Redesigning a minibinder for a Capnocytophaga AAA domain

The target is a NadR/Ttd14 AAA domain-containing protein from Capnocytophaga.

Target sequence: MEKTLAQRESDLKRIVFIGPECTGKTTLSRILAERYQTVWVEEYMRTYLQHKWDTQHLTCTPDDLLPIARGQIALENKRIEQANKVLFCDTCLLELMIYSYLYYGYCDPLIEHAALAHHYDAIFLTYIDVPWQADDLRDKPYERESVFTFFQKQLDDRV

Starting binder sequence: NSSRKYSKVEAEFDVYDKDGNYLFRLKRLIYWPSKITEKEVERMLKESSSFQEFMDKFLERLNQ

This is the structural model for those sequences.
């Protein structure tokens, strides 16, 4: 495993939330960090892609995923040193691996190896159960269910 | 890290803010590699009325 993708050794518990967009991962991470008087790890991909857009007006490509993976783990490694007994993570490399397969059909072997080697004491695949709107002509509820099913299959097959 | 057997359960939870206001209901799959049984986790789910109550029980058990 690449050194920059390695989790810092710790006896603390790691709880991670993964899942489709708008499934409450950030809200859960923040609420739980407050409840247990500890810290949480933000999703670095958002920060990275916002900066890329602001400076280059470009969107995500497969070549961005390795820098994003390195930044995500750097942030997790920083937060574990600040944590009190438990760390709550808004995403992990398993989610980045699944994202890569979903949108690009492949995953960088460095990301995949690290994602499968990392330790979490629990993984929560989250999905907010939102009633279908009466005037909803969009397929967004269908898309979220399809993405959730893909995440589930990946976790069932790989973990 | 060696390969591990992951246990899995399905769960639904109500989520509240720090003031006790209802926020939303979550559906999720929970995966964990420790020796905590699925039966133990299912009992914690039945005994909990919120996600935060479940996490209290789950983390306590993880520390045993």
């Amino acid at each position: 495993m690449e050194k920059t993708l390695a989790q810092r050794e710790s006896d603390l518990k790691r709880i991670v939330f993964i899942g489709p967009e708008c499934t409450g991962k950030t809200t859960l991470s923040r609420i739980l960090a407050e409840r247990y008087q500890t810290v949480w790890v933000e999703e670095y991909m958002r920060t990275y892609l916002q900066h890329k857009w602001d400076t280059q007006h470009l969107t995500c490509t497969p070549d961005d995923l390795l820098p994003i993976a390195r930044g995500q783990i750097a942030l997790e490694n920083k937060r574990i040193e600040q944590a009190n007994k438990v760390l709550f993570c808004d995403t992990c490399l398993l989610e980045l691996m699944i994202y890569s397969y979903l949108y690009y059909g492949y995953c960088d072997p460095l990301i995949e190896h690290a994602a499968l080697a990392h330790h979490y004491d629990a993984i929560f695949l989250t999905y907010i159960d939102v009633p279908w709107q009466a005037d909803d002509l969009r397929d967004k509820p269908y898309e979220r269910e399809s993405v959730f099913t893909f995440f589930q299959k990946q976790l069932d097959d790989r973990v | 890290n060696s390969s591990r057997k992951y246990s899995k359960v399905e769960a639904e939870f109500d989520v509240y803010d720090k003031d006790g206001n209802y926020l939303f209901r979550l559906k999720r799959l929970i995966y964990w590699p420790s020796k905590i049984t699925e039966k133990e986790v299912e009992r914690m789910l039945k005994e909990s009325s919120s996600f935060q109550e479940f996490m209290d029980k789950f983390l306590e058990r993880l520390n045993q």

Every structure and outcome here is a computer prediction, with nothing measured in a lab.

We begin with the starting binder as the baseline and change its Lys8 to Glu and Leu23 to Val. The complex is predicted to hold together less tightly. Lys8 forms a salt bridge with the target's Asp156, so glutamate turns attraction into likely repulsion. Val23 also gives up a faint touch on the target. We keep neither replacement.

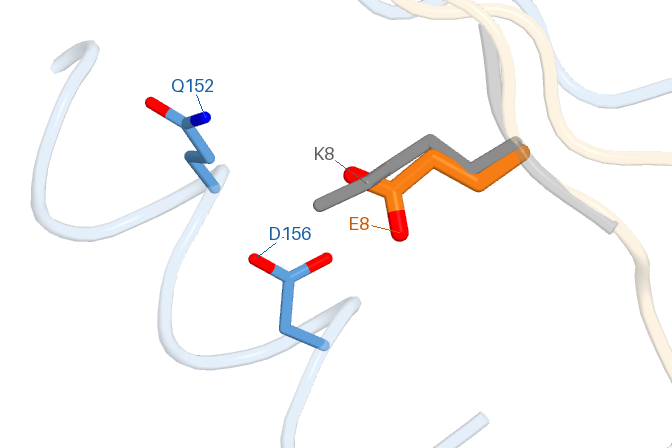
Lys8 to Glu near Gln152 and Asp156, with the old side chain gray, the new one orange and target residues blue. Each close-up shows one of several predicted models, with close polar atoms joined by dashes; the discussion ignores those that don't recur across predictions.

Next come Lys8 to Ser and Phe58 to Leu. The predicted effect is weaker binding. Serine only grazes the target's Asp156, and position 58, in the binder's second helix, moves its packing from the target's Ala122 to Phe124. Either change could be responsible, and the baseline stays.

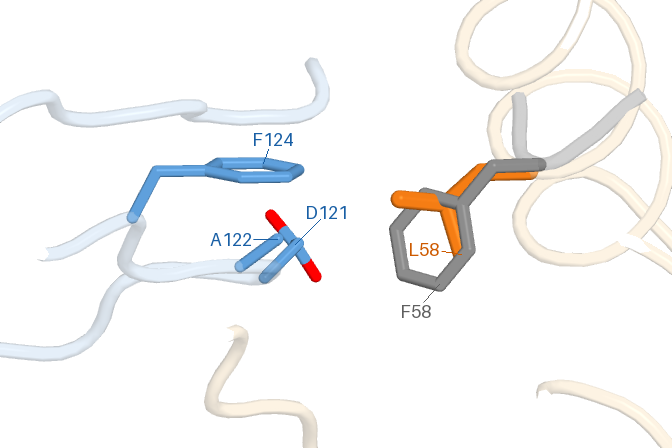
Phe58 to Leu, with the target's Asp121, Ala122 and Phe124.

Now take two loop replacements, Arg4 to Glu and Pro33 to Asn. For binding, the pair is predicted to be harmful. Position 4 loses its hydrogen bond to the target's His119. Pro33 rests against the target's Asp121, whereas asparagine makes a backbone hydrogen bond there, evidently without making up for the losses.

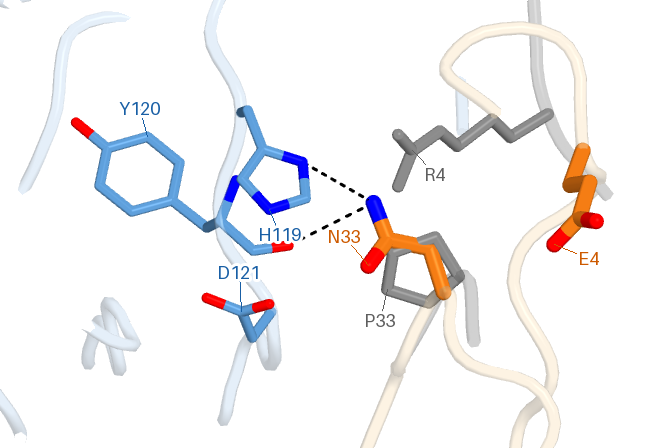
Pro33 to Asn and Arg4 to Glu, with the target's His119, Tyr120 and Asp121.

We assess Met55 to Val with Leu62 to Tyr, and the computed verdict is detrimental. Met55 reaches from the second helix to the target's Leu32, Tyr36 and Phe124, and the shorter valine misses Phe124. Tyr62 adds contacts with the target's Lys13 and the Asp121 backbone, but the thinner hydrophobic packing may matter more.

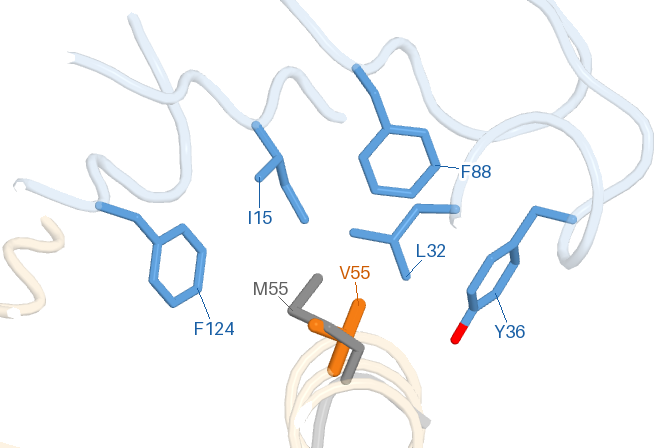
Met55 to Val, with the target's Leu32, Tyr36 and Phe124.

Should we adopt Asn1 to Val and Ile30 to Trp, the target is expected to be held more weakly. Position 1 makes no lasting contact either way. Ile30, on the binder's second strand, lies against the target's Phe124. Tryptophan instead meets the target's Leu125, Phe148 and Gln152, taking over the backbone bond that the binder's Leu29 made. This suggests the strand slips out of register.

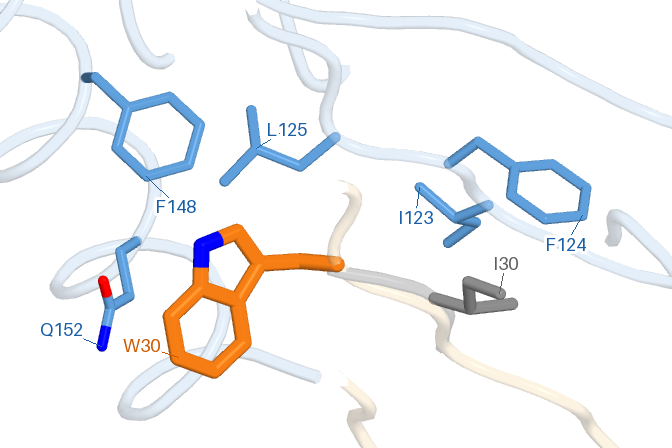
Ile30 to Trp, with the target's Phe124, Leu125, Phe148 and Gln152.

With Met55 to Asn and Phe58 to Tyr, the modelled complex is less tightly bound than the baseline. Tyr58 keeps its packing on the target's Ala122 and adds a hydrogen bond to the Asp121 backbone. Asn55 hydrogen bonds to the target's Tyr36 but abandons methionine's hydrophobic contacts, probably a poor trade on so nonpolar a surface.

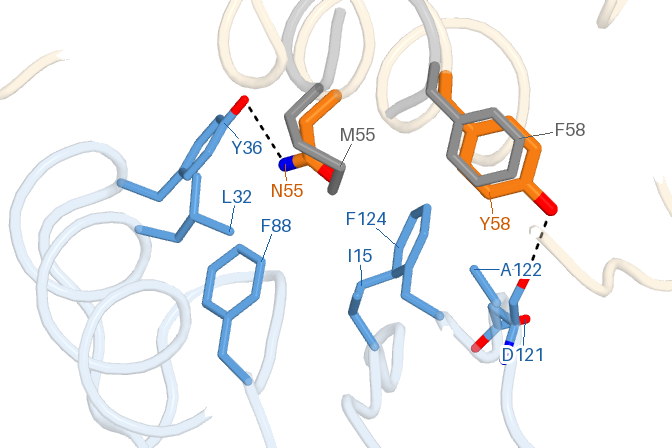
Met55 to Asn and Phe58 to Tyr, with the target's Leu32, Tyr36, Asp121, Ala122 and Phe124.

Our next step is Lys18 to Pro with Pro33 to Ala, and the expected effect is that binding weakens. Position 18 loses a slight contact with the target's Glu34. Ala33, like asparagine earlier, swaps packing on the target's Asp121 for a backbone bond. Proline's rigidity may help this loop, though neither replacement is tested alone.

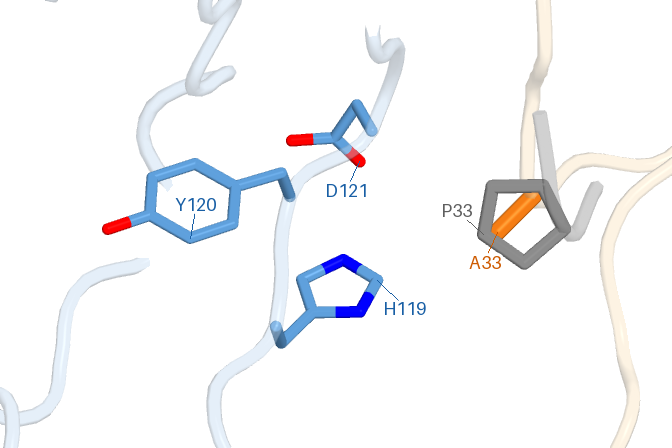
Pro33 to Ala, with the target's His119, Tyr120 and Asp121.

On the second strand, we try Lys27 to Val and Arg28 to Phe. For binding, these are predicted to be beneficial. Val27 keeps the backbone bond to the target's Tyr127 and now packs against that residue too. Phe28 retains arginine's contacts with the target's Phe124 and Thr126 and also reaches Leu28. Valine suits strands, and an aromatic ring plausibly suits this hydrophobic face better than a charge. Both enter the baseline.

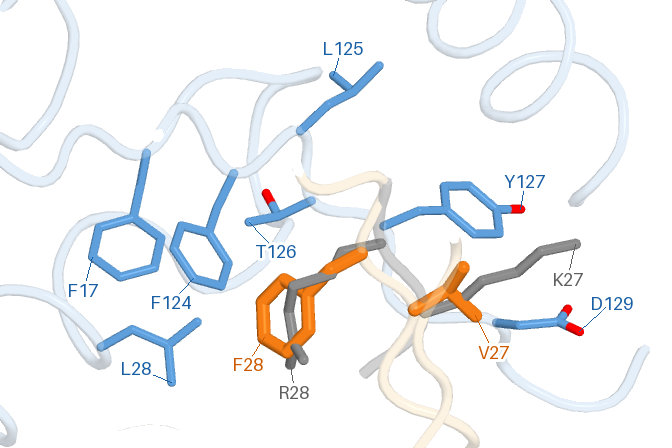
Arg28 to Phe and Lys27 to Val, with the target's Leu28, Phe124, Thr126 and Tyr127.

We then evaluate Arg4 to Lys with Leu29 to Ile, and the computed verdict is favorable. Position 4 only brushes the target before and after. Ile29, like leucine, bonds to the backbone of the target's Leu125 and packs against Leu125, Phe148 and Gln152. These contacts don't explain the gain, though isoleucine's branching may steady the strand. We carry both forward.

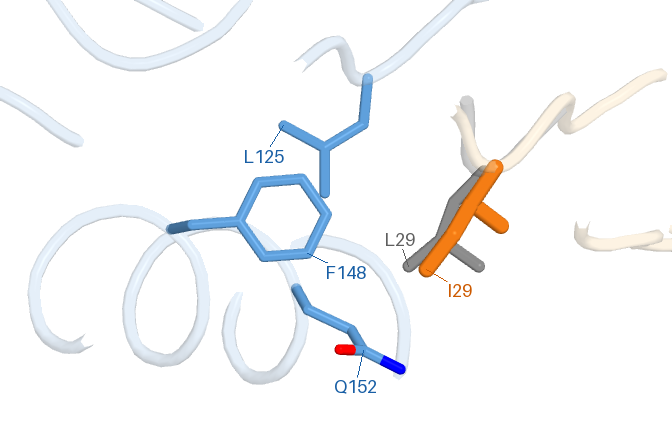
Leu29 to Ile, with the target's Leu125, Phe148 and Gln152.

If we adopt Ile30 to Val and Gln52 to Gly, the predicted hold on the target is about the same. Valine lets go of the target's Ala122 but still covers Phe124, and glycine loses most of the contact with the target's Arg35. Those lost contacts seem dispensable, but with no gain, the baseline stands.

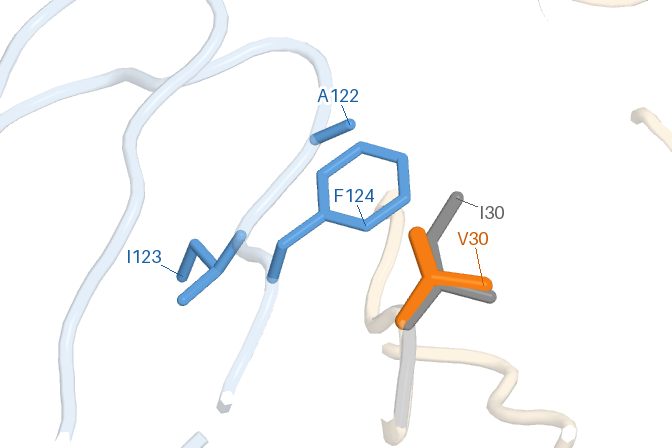
Ile30 to Val, with the target's Ala122, Ile123 and Phe124.

The variant with Asp56 to Gly and Leu59 to Ile is predicted to bind about as tightly as the baseline. Glycine gives up a salt bridge to the target's Arg35 and a side-chain hydrogen bond to Tyr36. Ile59 keeps leucine's packing on the target's Ile15 and Tyr36 and adds Phe88. The changes may cancel, or both may be minor. Neither is kept.

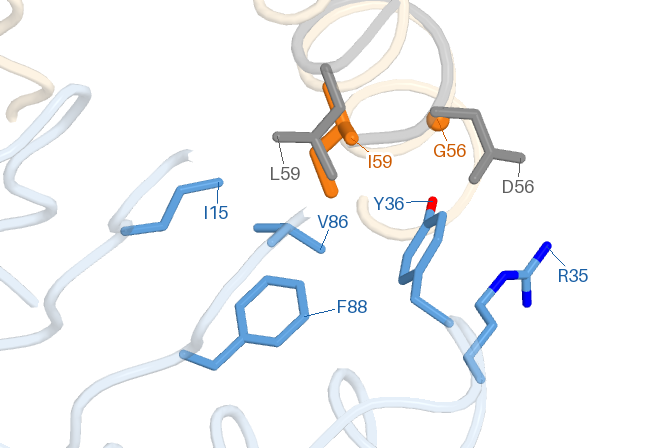
Leu59 to Ile and Asp56 to Gly, with the target's Ile15, Arg35, Tyr36 and Phe88.

Consider Lys4 to Phe with Leu59 to Tyr. Binding is predicted to be neither stronger nor weaker. Phe4 finds no stable partner, where lysine had only a glancing one. Tyr59 stays on the target's Tyr36 and trades Ile15 for Lys13 and Val86, so this site seems to have room for a ring.

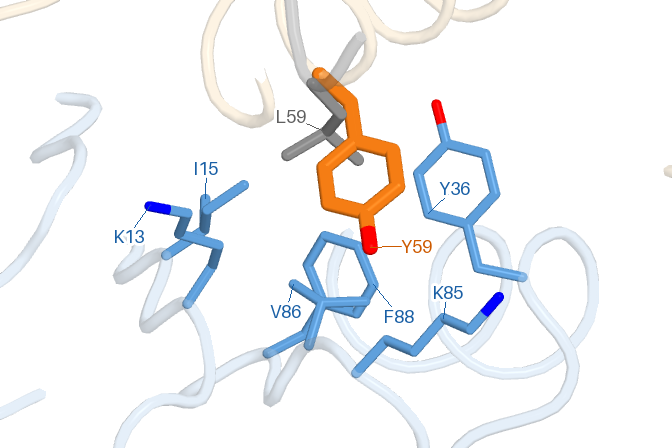
Leu59 to Tyr, with the target's Lys13, Ile15, Tyr36 and Val86.

Now we change Lys8 to Thr and Leu59 to Val. For predicted binding, this is inconsequential. Valine keeps only the target's Tyr36, and threonine loses the salt bridge to the target's Asp156. That bridge therefore looks optional in this baseline, which cautions us against blaming its loss alone for the earlier setbacks.

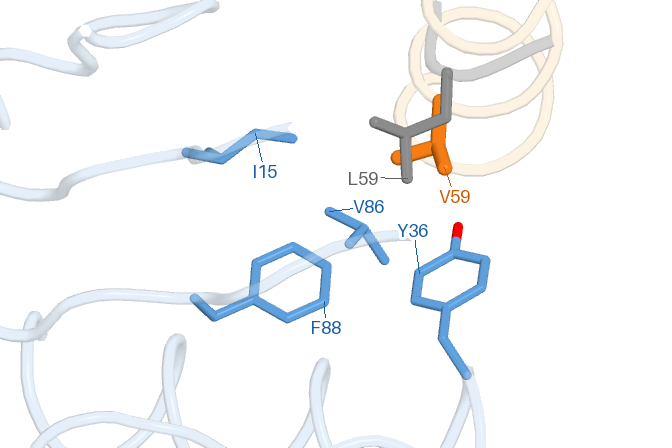
Leu59 to Val, with the target's Ile15 and Tyr36.

We assess Lys18 to Asn with Leu26 to Ile, and the computed verdict is no real change. Lys18 by now leans on the target's Glu34, while asparagine hydrogen bonds to it and to the Ile31 backbone. Ile26 keeps the target's Thr126 but loses Leu28, so gains and losses may offset each other.

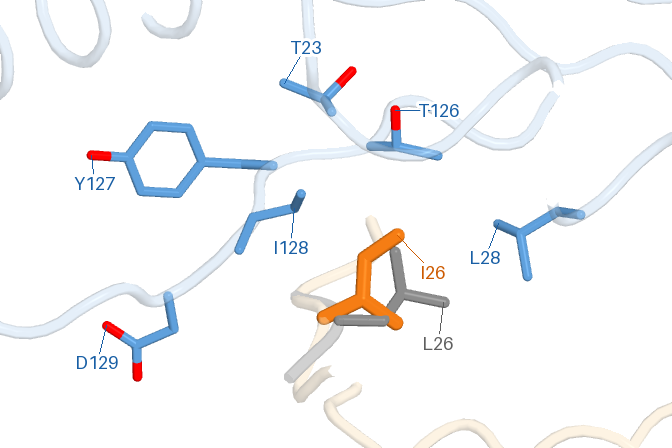
Leu26 to Ile, with the target's Leu28 and Thr126.

Should we take Leu59 to Glu and Leu62 to Met, the target is expected to be held equally tightly. Glutamate loses the target's Ile15 and hardly meets Tyr36. Met62 moves from the target's Asp121 onto Lys13 and Ile15, perhaps covering for its neighbor. Again we keep the baseline.

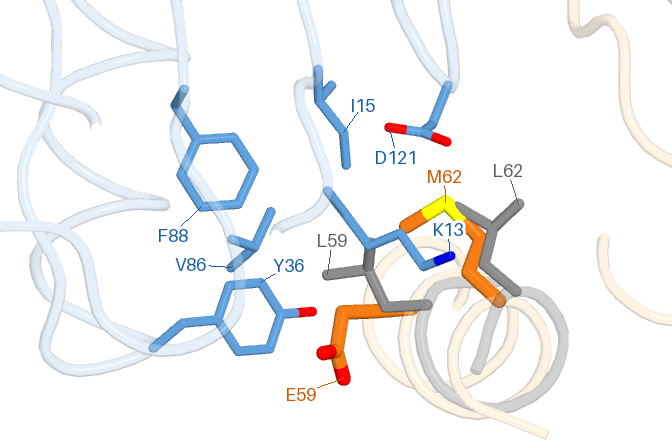
Leu62 to Met and Leu59 to Glu, with the target's Lys13, Ile15, Tyr36 and Asp121.

With Arg25 to His and Met55 to Arg, the complex is predicted to be less tightly bound. His25 preserves the backbone bond to the target's Asp129 but no longer packs there. Arg55 keeps the target's Leu32, loses Phe124 and brings a positive charge near Arg35, a plausible source of repulsion. We discard both.

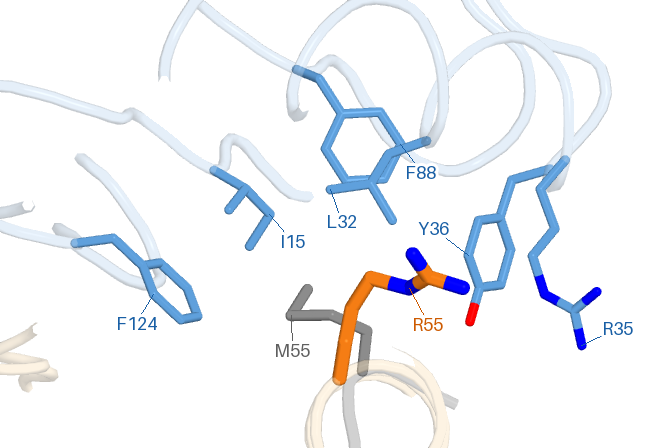
Met55 to Arg, with the target's Leu32, Arg35 and Phe124.

The best design, then, is the start with Arg4 to Lys, Lys27 to Val, Arg28 to Phe and Leu29 to Ile. It is predicted to bind better than the start, with a confidently modelled interface.

Final binder sequence: NSSKKYSKVEAEFDVYDKDGNYLFRLVFIIYWPSKITEKEVERMLKESSSFQEFMDKFLERLNQ

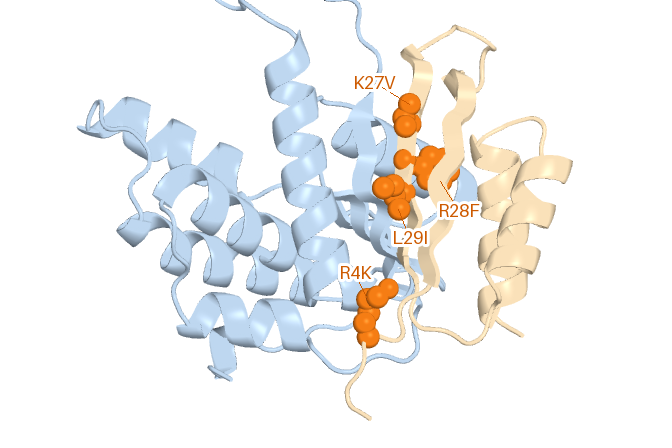
The final complex, with the target pale blue, the binder pale orange and the changed side chains as orange spheres.

So what does this target want? The predictions favor a binder strand whose positions 25, 27, 29 and 31 pair by backbone hydrogen bonds with the target's Asp129, Tyr127, Leu125 and Ile123. They favor branched hydrophobic side chains at binder positions 27 and 29, phenylalanine at 28, and isoleucine or valine at 30. The binder's Phe51, Phe54 and Met55 pack from the helix onto the target's hydrophobic face around Phe124. Position 55 appears to need a long, uncharged, nonpolar side chain, while 59 is forgiving and the salt bridges from 8 and 56 seem negotiable.

Because replacements always come in pairs, the warnings are inferences. The predictions argue against tryptophan at binder position 30, losing Pro33, a short or polar residue at 55, and like charges facing the target's Asp156 or Arg35.